Student: A loop tryptophan stands out among the many arginines at this site on phosphoribosylglycinamide formyltransferase 1 from Burkholderiaceae. The target sequence is: MLTSDDAHHRYLAAQLNQRFGLAALVVEPSRSQHRRLWRRRRWIDWAALAYHRCRRRLTGLDAYRENYFALAPDAPAWPVTPDLTVDWINQREVVSLLGERAPDVTIVICTSILSRRTLDAANTTVNIHGGFLPWYRGNHCFFFALYERAFERIGSTIHFVDAGVDTGDIIEHVVPRLEPGDSAETLYCRAEKAAIHRLVDLLDALQAGVPLPRKPQPPGGRQYYTRDRNLFHDLRFWLRRRRGRLGIPQPDASTNAL

The starting design, an 80-residue minibinder, is: MKFKKAVFFYEDGQLILHIYYENDDGSIDYDEFVSNATNYDEMMDTIDQVGPPDIPDELRVVKEDPDELVLVPADAPDDQ

How do they fit together?

Tutor: The structures and outcomes here are all computed, not measured, and real binding may differ. That tryptophan is the target's Trp88, surrounded by the binder's Met1, Tyr21, Val50, Pro52 and Pro53. The binder's third strand lies along target Ile113 to Arg117, and its first helix offers acidic side chains to target Arg40 and Arg42. Each design is made from, and compared with, the best so far, which we call the reference.

Student: Is binding to the target preserved in the Glu32Arg design?

Tutor: No, predicted binding is reduced. Glu32, on the binder's third strand, has a salt bridge and a backbone hydrogen bond with target Arg116. Arginine loses both and only grazes the target. Facing positive charges may push the strand out of position.

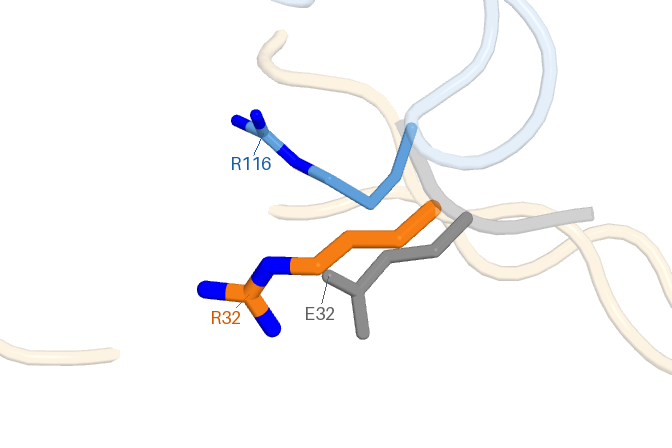
Glu32Arg beside target Arg116, with the old side chain in gray, the new one in orange and the target in blue. The close-ups each come from a single predicted structure, whose polar contacts are dashed; some don't hold up in repeat predictions, and the text doesn't count them.

Student: Does the design with Phe33Asp and Asn36Thr hold on more tightly?

Tutor: Seemingly not; its modelled grip loosens. The binder's strand residue Phe33 nestles against target Asn90, Ile113, Leu114 and Ser115, while its loop residue Asn36 skims target Val165 and Thr167. Neither replacement can be placed reliably. Putting a charge against a partly hydrophobic patch is a plausible cause, but the edits aren't separated.

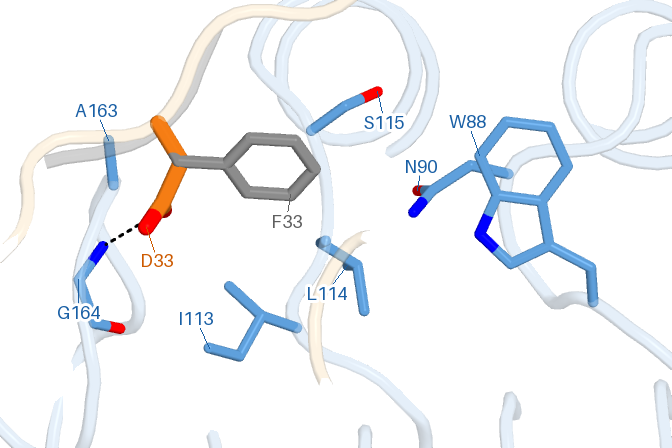
Phe33Asp among target residues including Asn90, Ile113, Leu114 and Ser115.

Student: Are Asp45Asn and Gln49Arg tolerated without loss of affinity?

Tutor: Yes, with predicted affinity about unchanged. In the binder's first helix, position 45 trades a salt bridge to target Arg42 for contact with target Tyr225. Position 49 makes only glancing contact before and after. The changes may roughly balance, and a tie leaves the reference as it is.

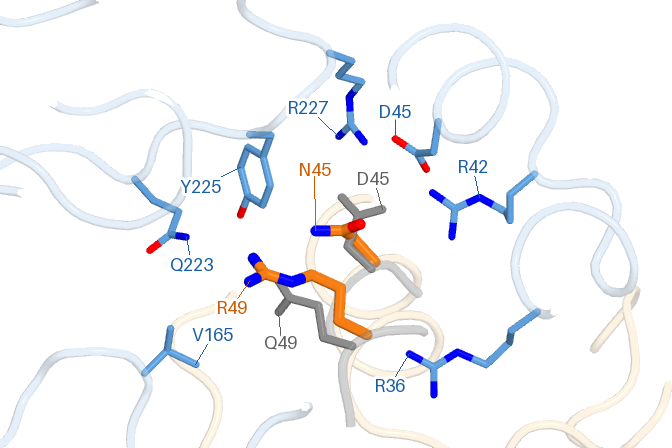
Asp45Asn and Gln49Arg near target Arg42, Gln223 and Tyr225.

Student: How would you rate Gln49Gly for binding?

Tutor: Neutral, most likely, according to the prediction. The binder's Gln49 only brushes target Ser112, Ile113 and Val165, and glycine makes no lasting contact. There seems to be little to lose from this side chain.

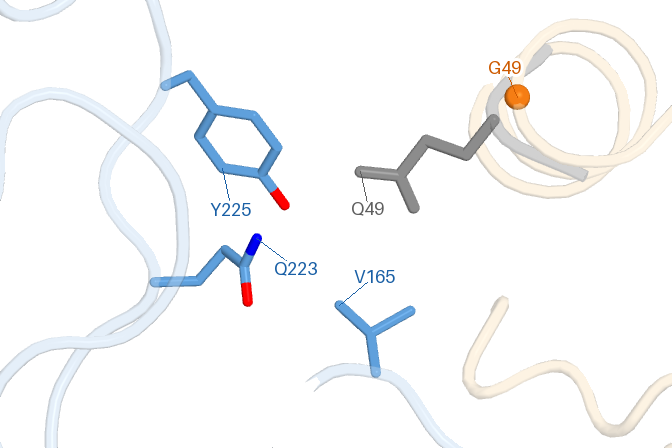
Gln49Gly with target Val165, Gln223 and Tyr225.

Student: Does binding survive Asn23Ser and Glu32Met intact?

Tutor: Yes, it is expected to stay intact. Position 23, on the binder's second strand, lets go of target Arg92. The binder's Met32 loses the salt bridge to target Arg116 but, unlike arginine, keeps the backbone hydrogen bond. That suggests the backbone pairing matters more than the acid, though new contacts elsewhere could be compensating.

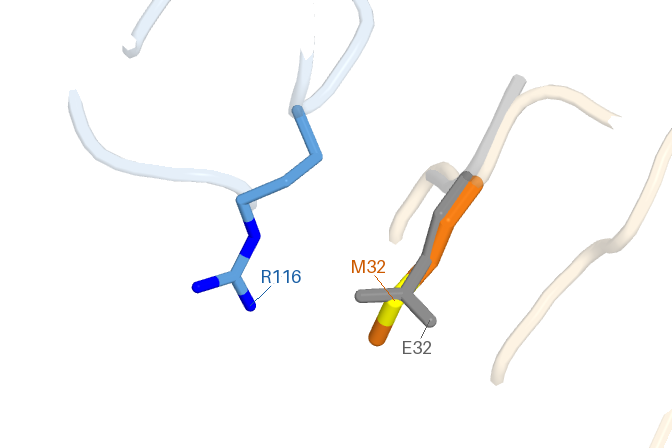
Glu32Met beside target Arg116.

Student: Is binding preserved with Asp54Glu?

Tutor: Yes, essentially preserved in the prediction. Neither acid at this binder loop position makes steady contact with the target, so the extra length apparently adds nothing. The starting design remains the reference.

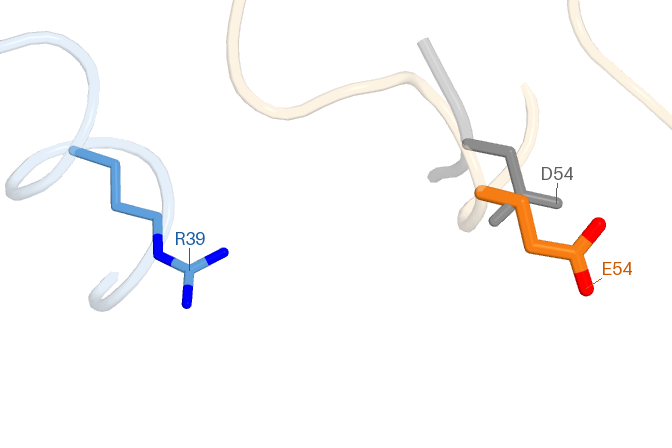
Asp54Glu with target Arg39.

Student: Does the Asp54Phe design hold on to the target more tightly?

Tutor: Seemingly yes; predicted binding improves. Where aspartate has no steady partner, phenylalanine rests against target Trp88. An aromatic ring can cover tryptophan's broad nonpolar surface as neither acid can, which probably explains the gain. Elsewhere, the binder's Tyr21 leaves that tryptophan, while its Glu42 and Asp45 meet target Tyr225. This design becomes the reference.

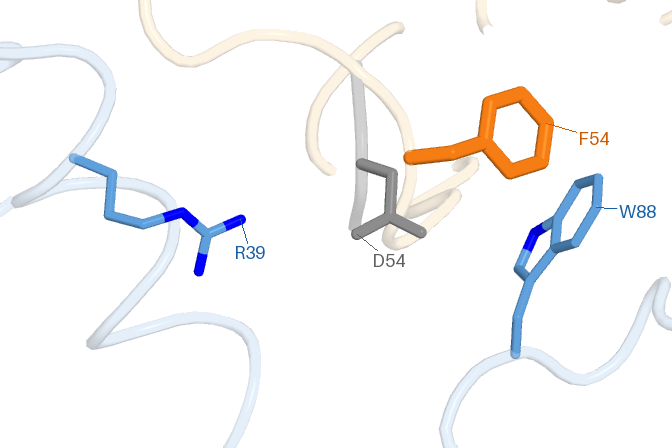
Asp54Phe with target Arg39 and Trp88.

Student: Are Pro52Ala and Glu58Leu tolerated on top of that?

Tutor: Yes, and computed affinity even improves. Both are binder loop positions. Ala52 keeps proline's contact with target Trp88. Leu58 gives up a salt bridge to target Arg41 and lies against target Arg39 and Arg40, perhaps using the nonpolar stems of their side chains. The binder's Asp41 also gains a salt bridge to target Arg42. Neither edit can take the credit alone, and both join Asp54Phe in the reference.

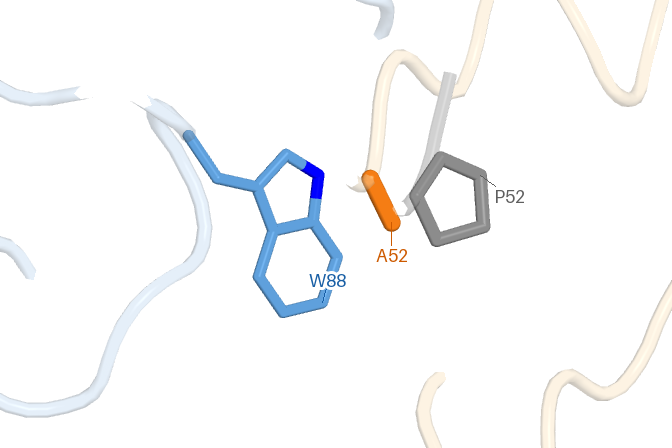
Pro52Ala beside target Trp88.

Student: How would you rate Gln49Asp together with Phe54Ala?

Tutor: Most likely harmful to predicted binding. The binder's Asp49 keeps the contact and backbone hydrogen bond that Gln49 now makes with target Ile113. Its Ala54, however, no longer reaches target Trp88, and its Met1 loses that contact too. Uncovering the tryptophan looks the likelier cause.

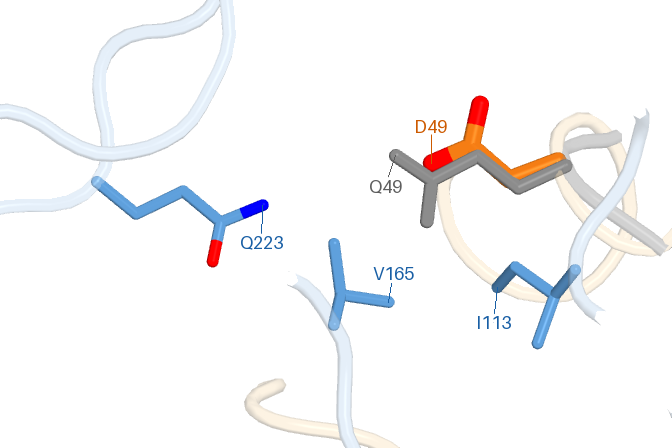
Gln49Asp with target Ile113, Val165 and Gln223.

Student: Does binding survive Asp41Glu and Gly51Asn intact?

Tutor: Yes, intact as modelled. The binder's helix position 41 moves its salt bridge from target Arg42 to Arg227. In the binder's loop, Asn51 keeps glycine's backbone hydrogen bond to target Arg31 and adds hydrogen bonds to target Arg31, Gln33 and Ser112. Such bonds may gain little because they replace bonds to water. Neither edit is carried forward.

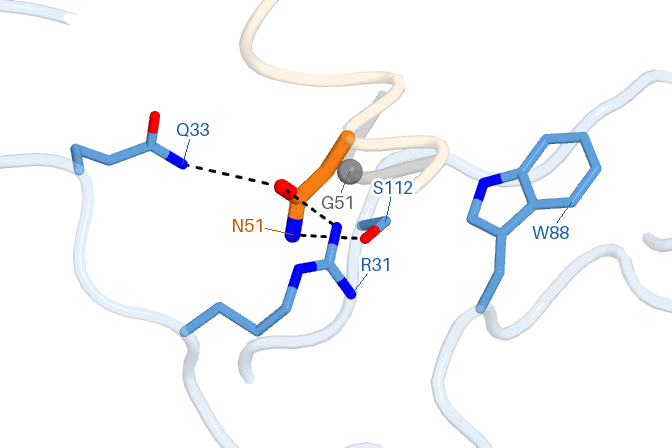
Gly51Asn among target Arg31, Gln33, Trp88 and Ser112.

Student: Is binding preserved with Gln49Asp alone?

Tutor: Yes, predicted binding is essentially preserved. Aspartate still touches target Ile113 and keeps the hydrogen bond, which runs between backbones and needs no glutamine side chain. This points to Phe54Ala as the costly edit in the earlier pair.

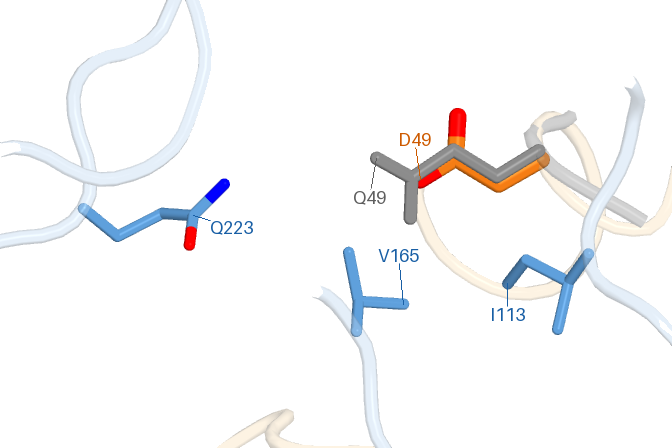
Gln49Asp near target Ile113, Val165 and Gln223.

Student: Does the Ile47Trp design hold on more tightly?

Tutor: Seemingly not; its predicted grip loosens greatly. Ile47, in the binder's first helix, hardly reaches target Arg40, and tryptophan finds no steady partner. The binder's Asn36 and Asp41 also lose hydrogen bonds to target Val165 and Arg42, respectively. These contacts don't explain so large a drop, though the bulky ring might disturb the binder's own packing.

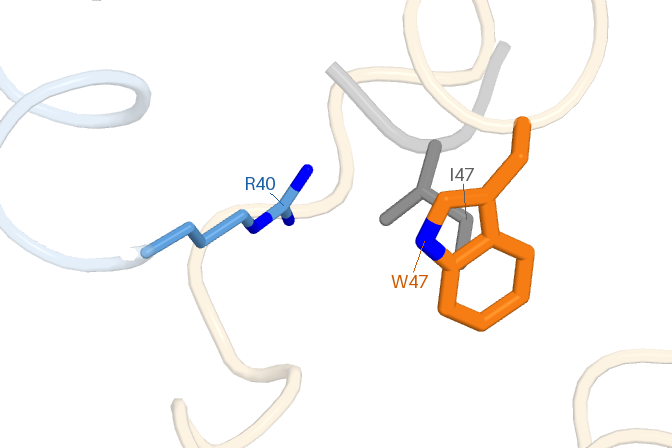
Ile47Trp with target Arg40.

Student: Are Asp31Gln and Asp57Glu tolerated without loss of affinity?

Tutor: Yes, with expected affinity about the same. On the binder's strand, Gln31 loses a salt bridge to target Arg117, but touches target Trp88 and forms hydrogen bonds with target Asn90 and Ser115. In the binder's loop, Glu57 loses target Arg36 while keeping salt bridges to target Arg35 and Arg39. Either acid seems to suit that positive cluster, and the reference stays.

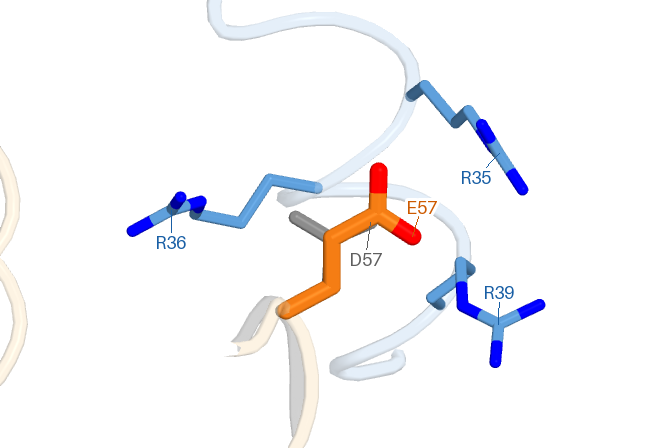
Asp57Glu with target Arg35, Arg36 and Arg39.

Student: How would you rate Gly51Phe?

Tutor: Harmful, most likely, by the prediction. Phenylalanine leans on target Arg31 and Gln33, but glycine's backbone hydrogen bond to that arginine disappears, as do the contacts between binder Asp41 and target Arg42. A large nonpolar ring may displace the loop from these polar neighbours.

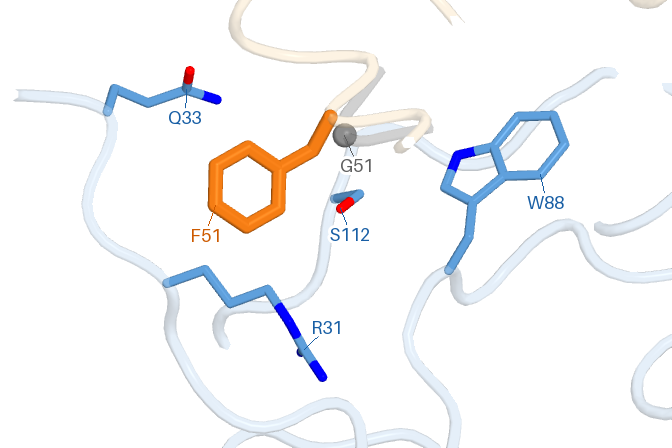
Gly51Phe among target Arg31, Gln33, Trp88 and Ser112.

Student: Does binding survive Gly51Asn by itself?

Tutor: Yes, modelled binding is intact, though no better. Asparagine retains the backbone hydrogen bond to target Arg31 and adds hydrogen bonds to target Arg31 and Ser112. The binder's Asp41 loses its salt bridge here too, so the backbone bond seems the better explanation of why asparagine and phenylalanine differ.

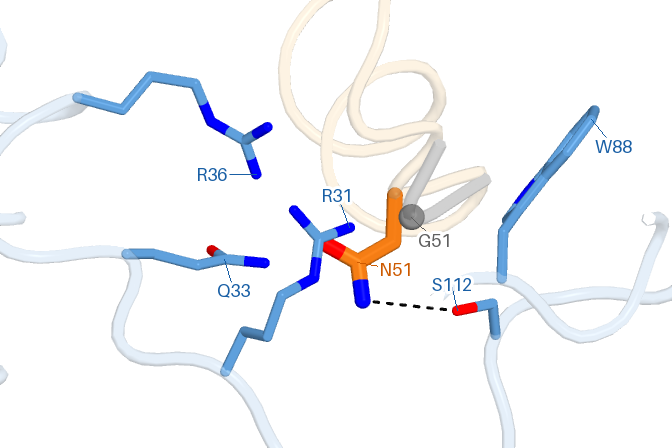
Gly51Asn with target Arg31, Gln33, Arg36, Trp88 and Ser112.

Student: Is binding preserved in the Ser27Gln design?

Tutor: Yes, it is predicted to be essentially preserved. Neither side chain at this position on the binder's third strand steadily engages the target. The binder's Asp41 and Asp48 shed some contacts, without apparent cost.

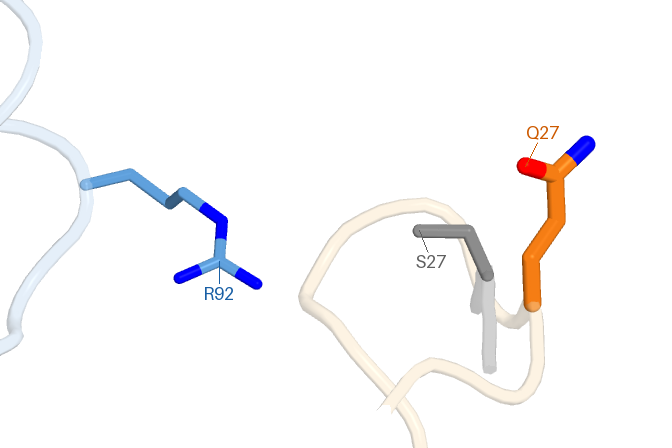
Ser27Gln with target Arg92.

Student: Does the design with Pro53Asp and Asp57Tyr hold on more tightly?

Tutor: Seemingly not; its computed grip loosens. In the binder's loop, Pro53 sits against target Asp87 and Trp88. Aspartate gains a salt bridge to target Arg35, but leaves the tryptophan and puts a like charge near target Asp87. The binder's Tyr57 touches target Arg39 and Arg40, yet forfeits the salt bridges to target Arg35, Arg36 and Arg39. Either edit could be responsible, and neither is kept.

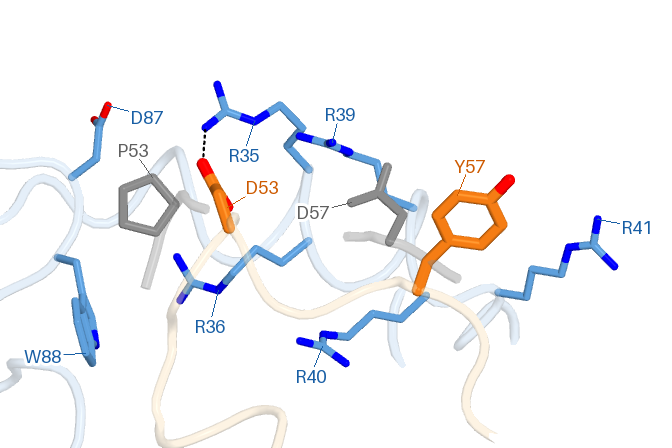
Pro53Asp and Asp57Tyr among target residues including Arg35, Arg36, Arg39, Asp87 and Trp88.

Student: Which design is best overall?

Tutor: The one carrying Pro52Ala, Asp54Phe and Glu58Leu. It is predicted to bind far better than the start, with a confidently modelled interface. Its sequence is: MKFKKAVFFYEDGQLILHIYYENDDGSIDYDEFVSNATNYDEMMDTIDQVGAPFIPDLLRVVKEDPDELVLVPADAPDDQ

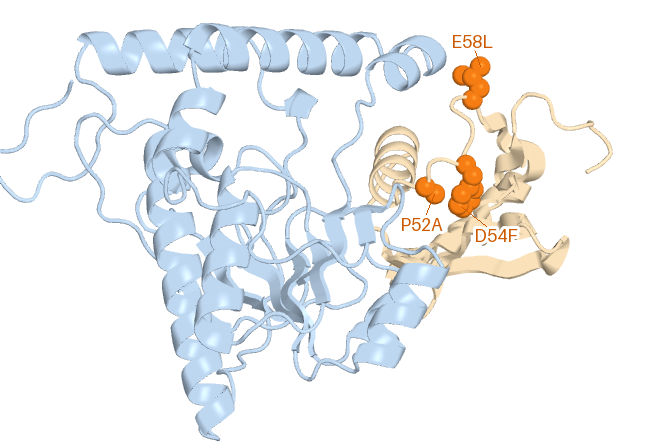
The whole final complex, with the target in pale blue, the binder in pale orange and the side chains that differ from the start as orange spheres.

Student: So what does this target want from a binder?

Tutor: The predictions favor nonpolar cover for target Trp88, supplied by the binder's Met1, Val50, Ala52, Pro53 and Phe54. The aromatic ring at 54 has the clearest support. Along the binder's third strand, they favor Phe33 against target Ile113 and Leu114, and a residue at 32 that preserves backbone pairing with target Arg116.

The target's arginines from Arg35 to Arg42 are met by acids at binder positions 41, 45, 48 and 57, with Leu58 alongside, although not every salt bridge appears necessary. The evidence for binder positions 33, 52, 53, 57 and 58 comes from paired edits, so it is less certain. Binder positions 27 and 49 look permissive, and 51 accepts glycine or asparagine.

In the binder, the predictions argue against arginine at 32, bulky rings at 47 or 51 and losing the ring at 54. More tentatively, they disfavor aspartate at 33 or 53 and giving up the acid at 57.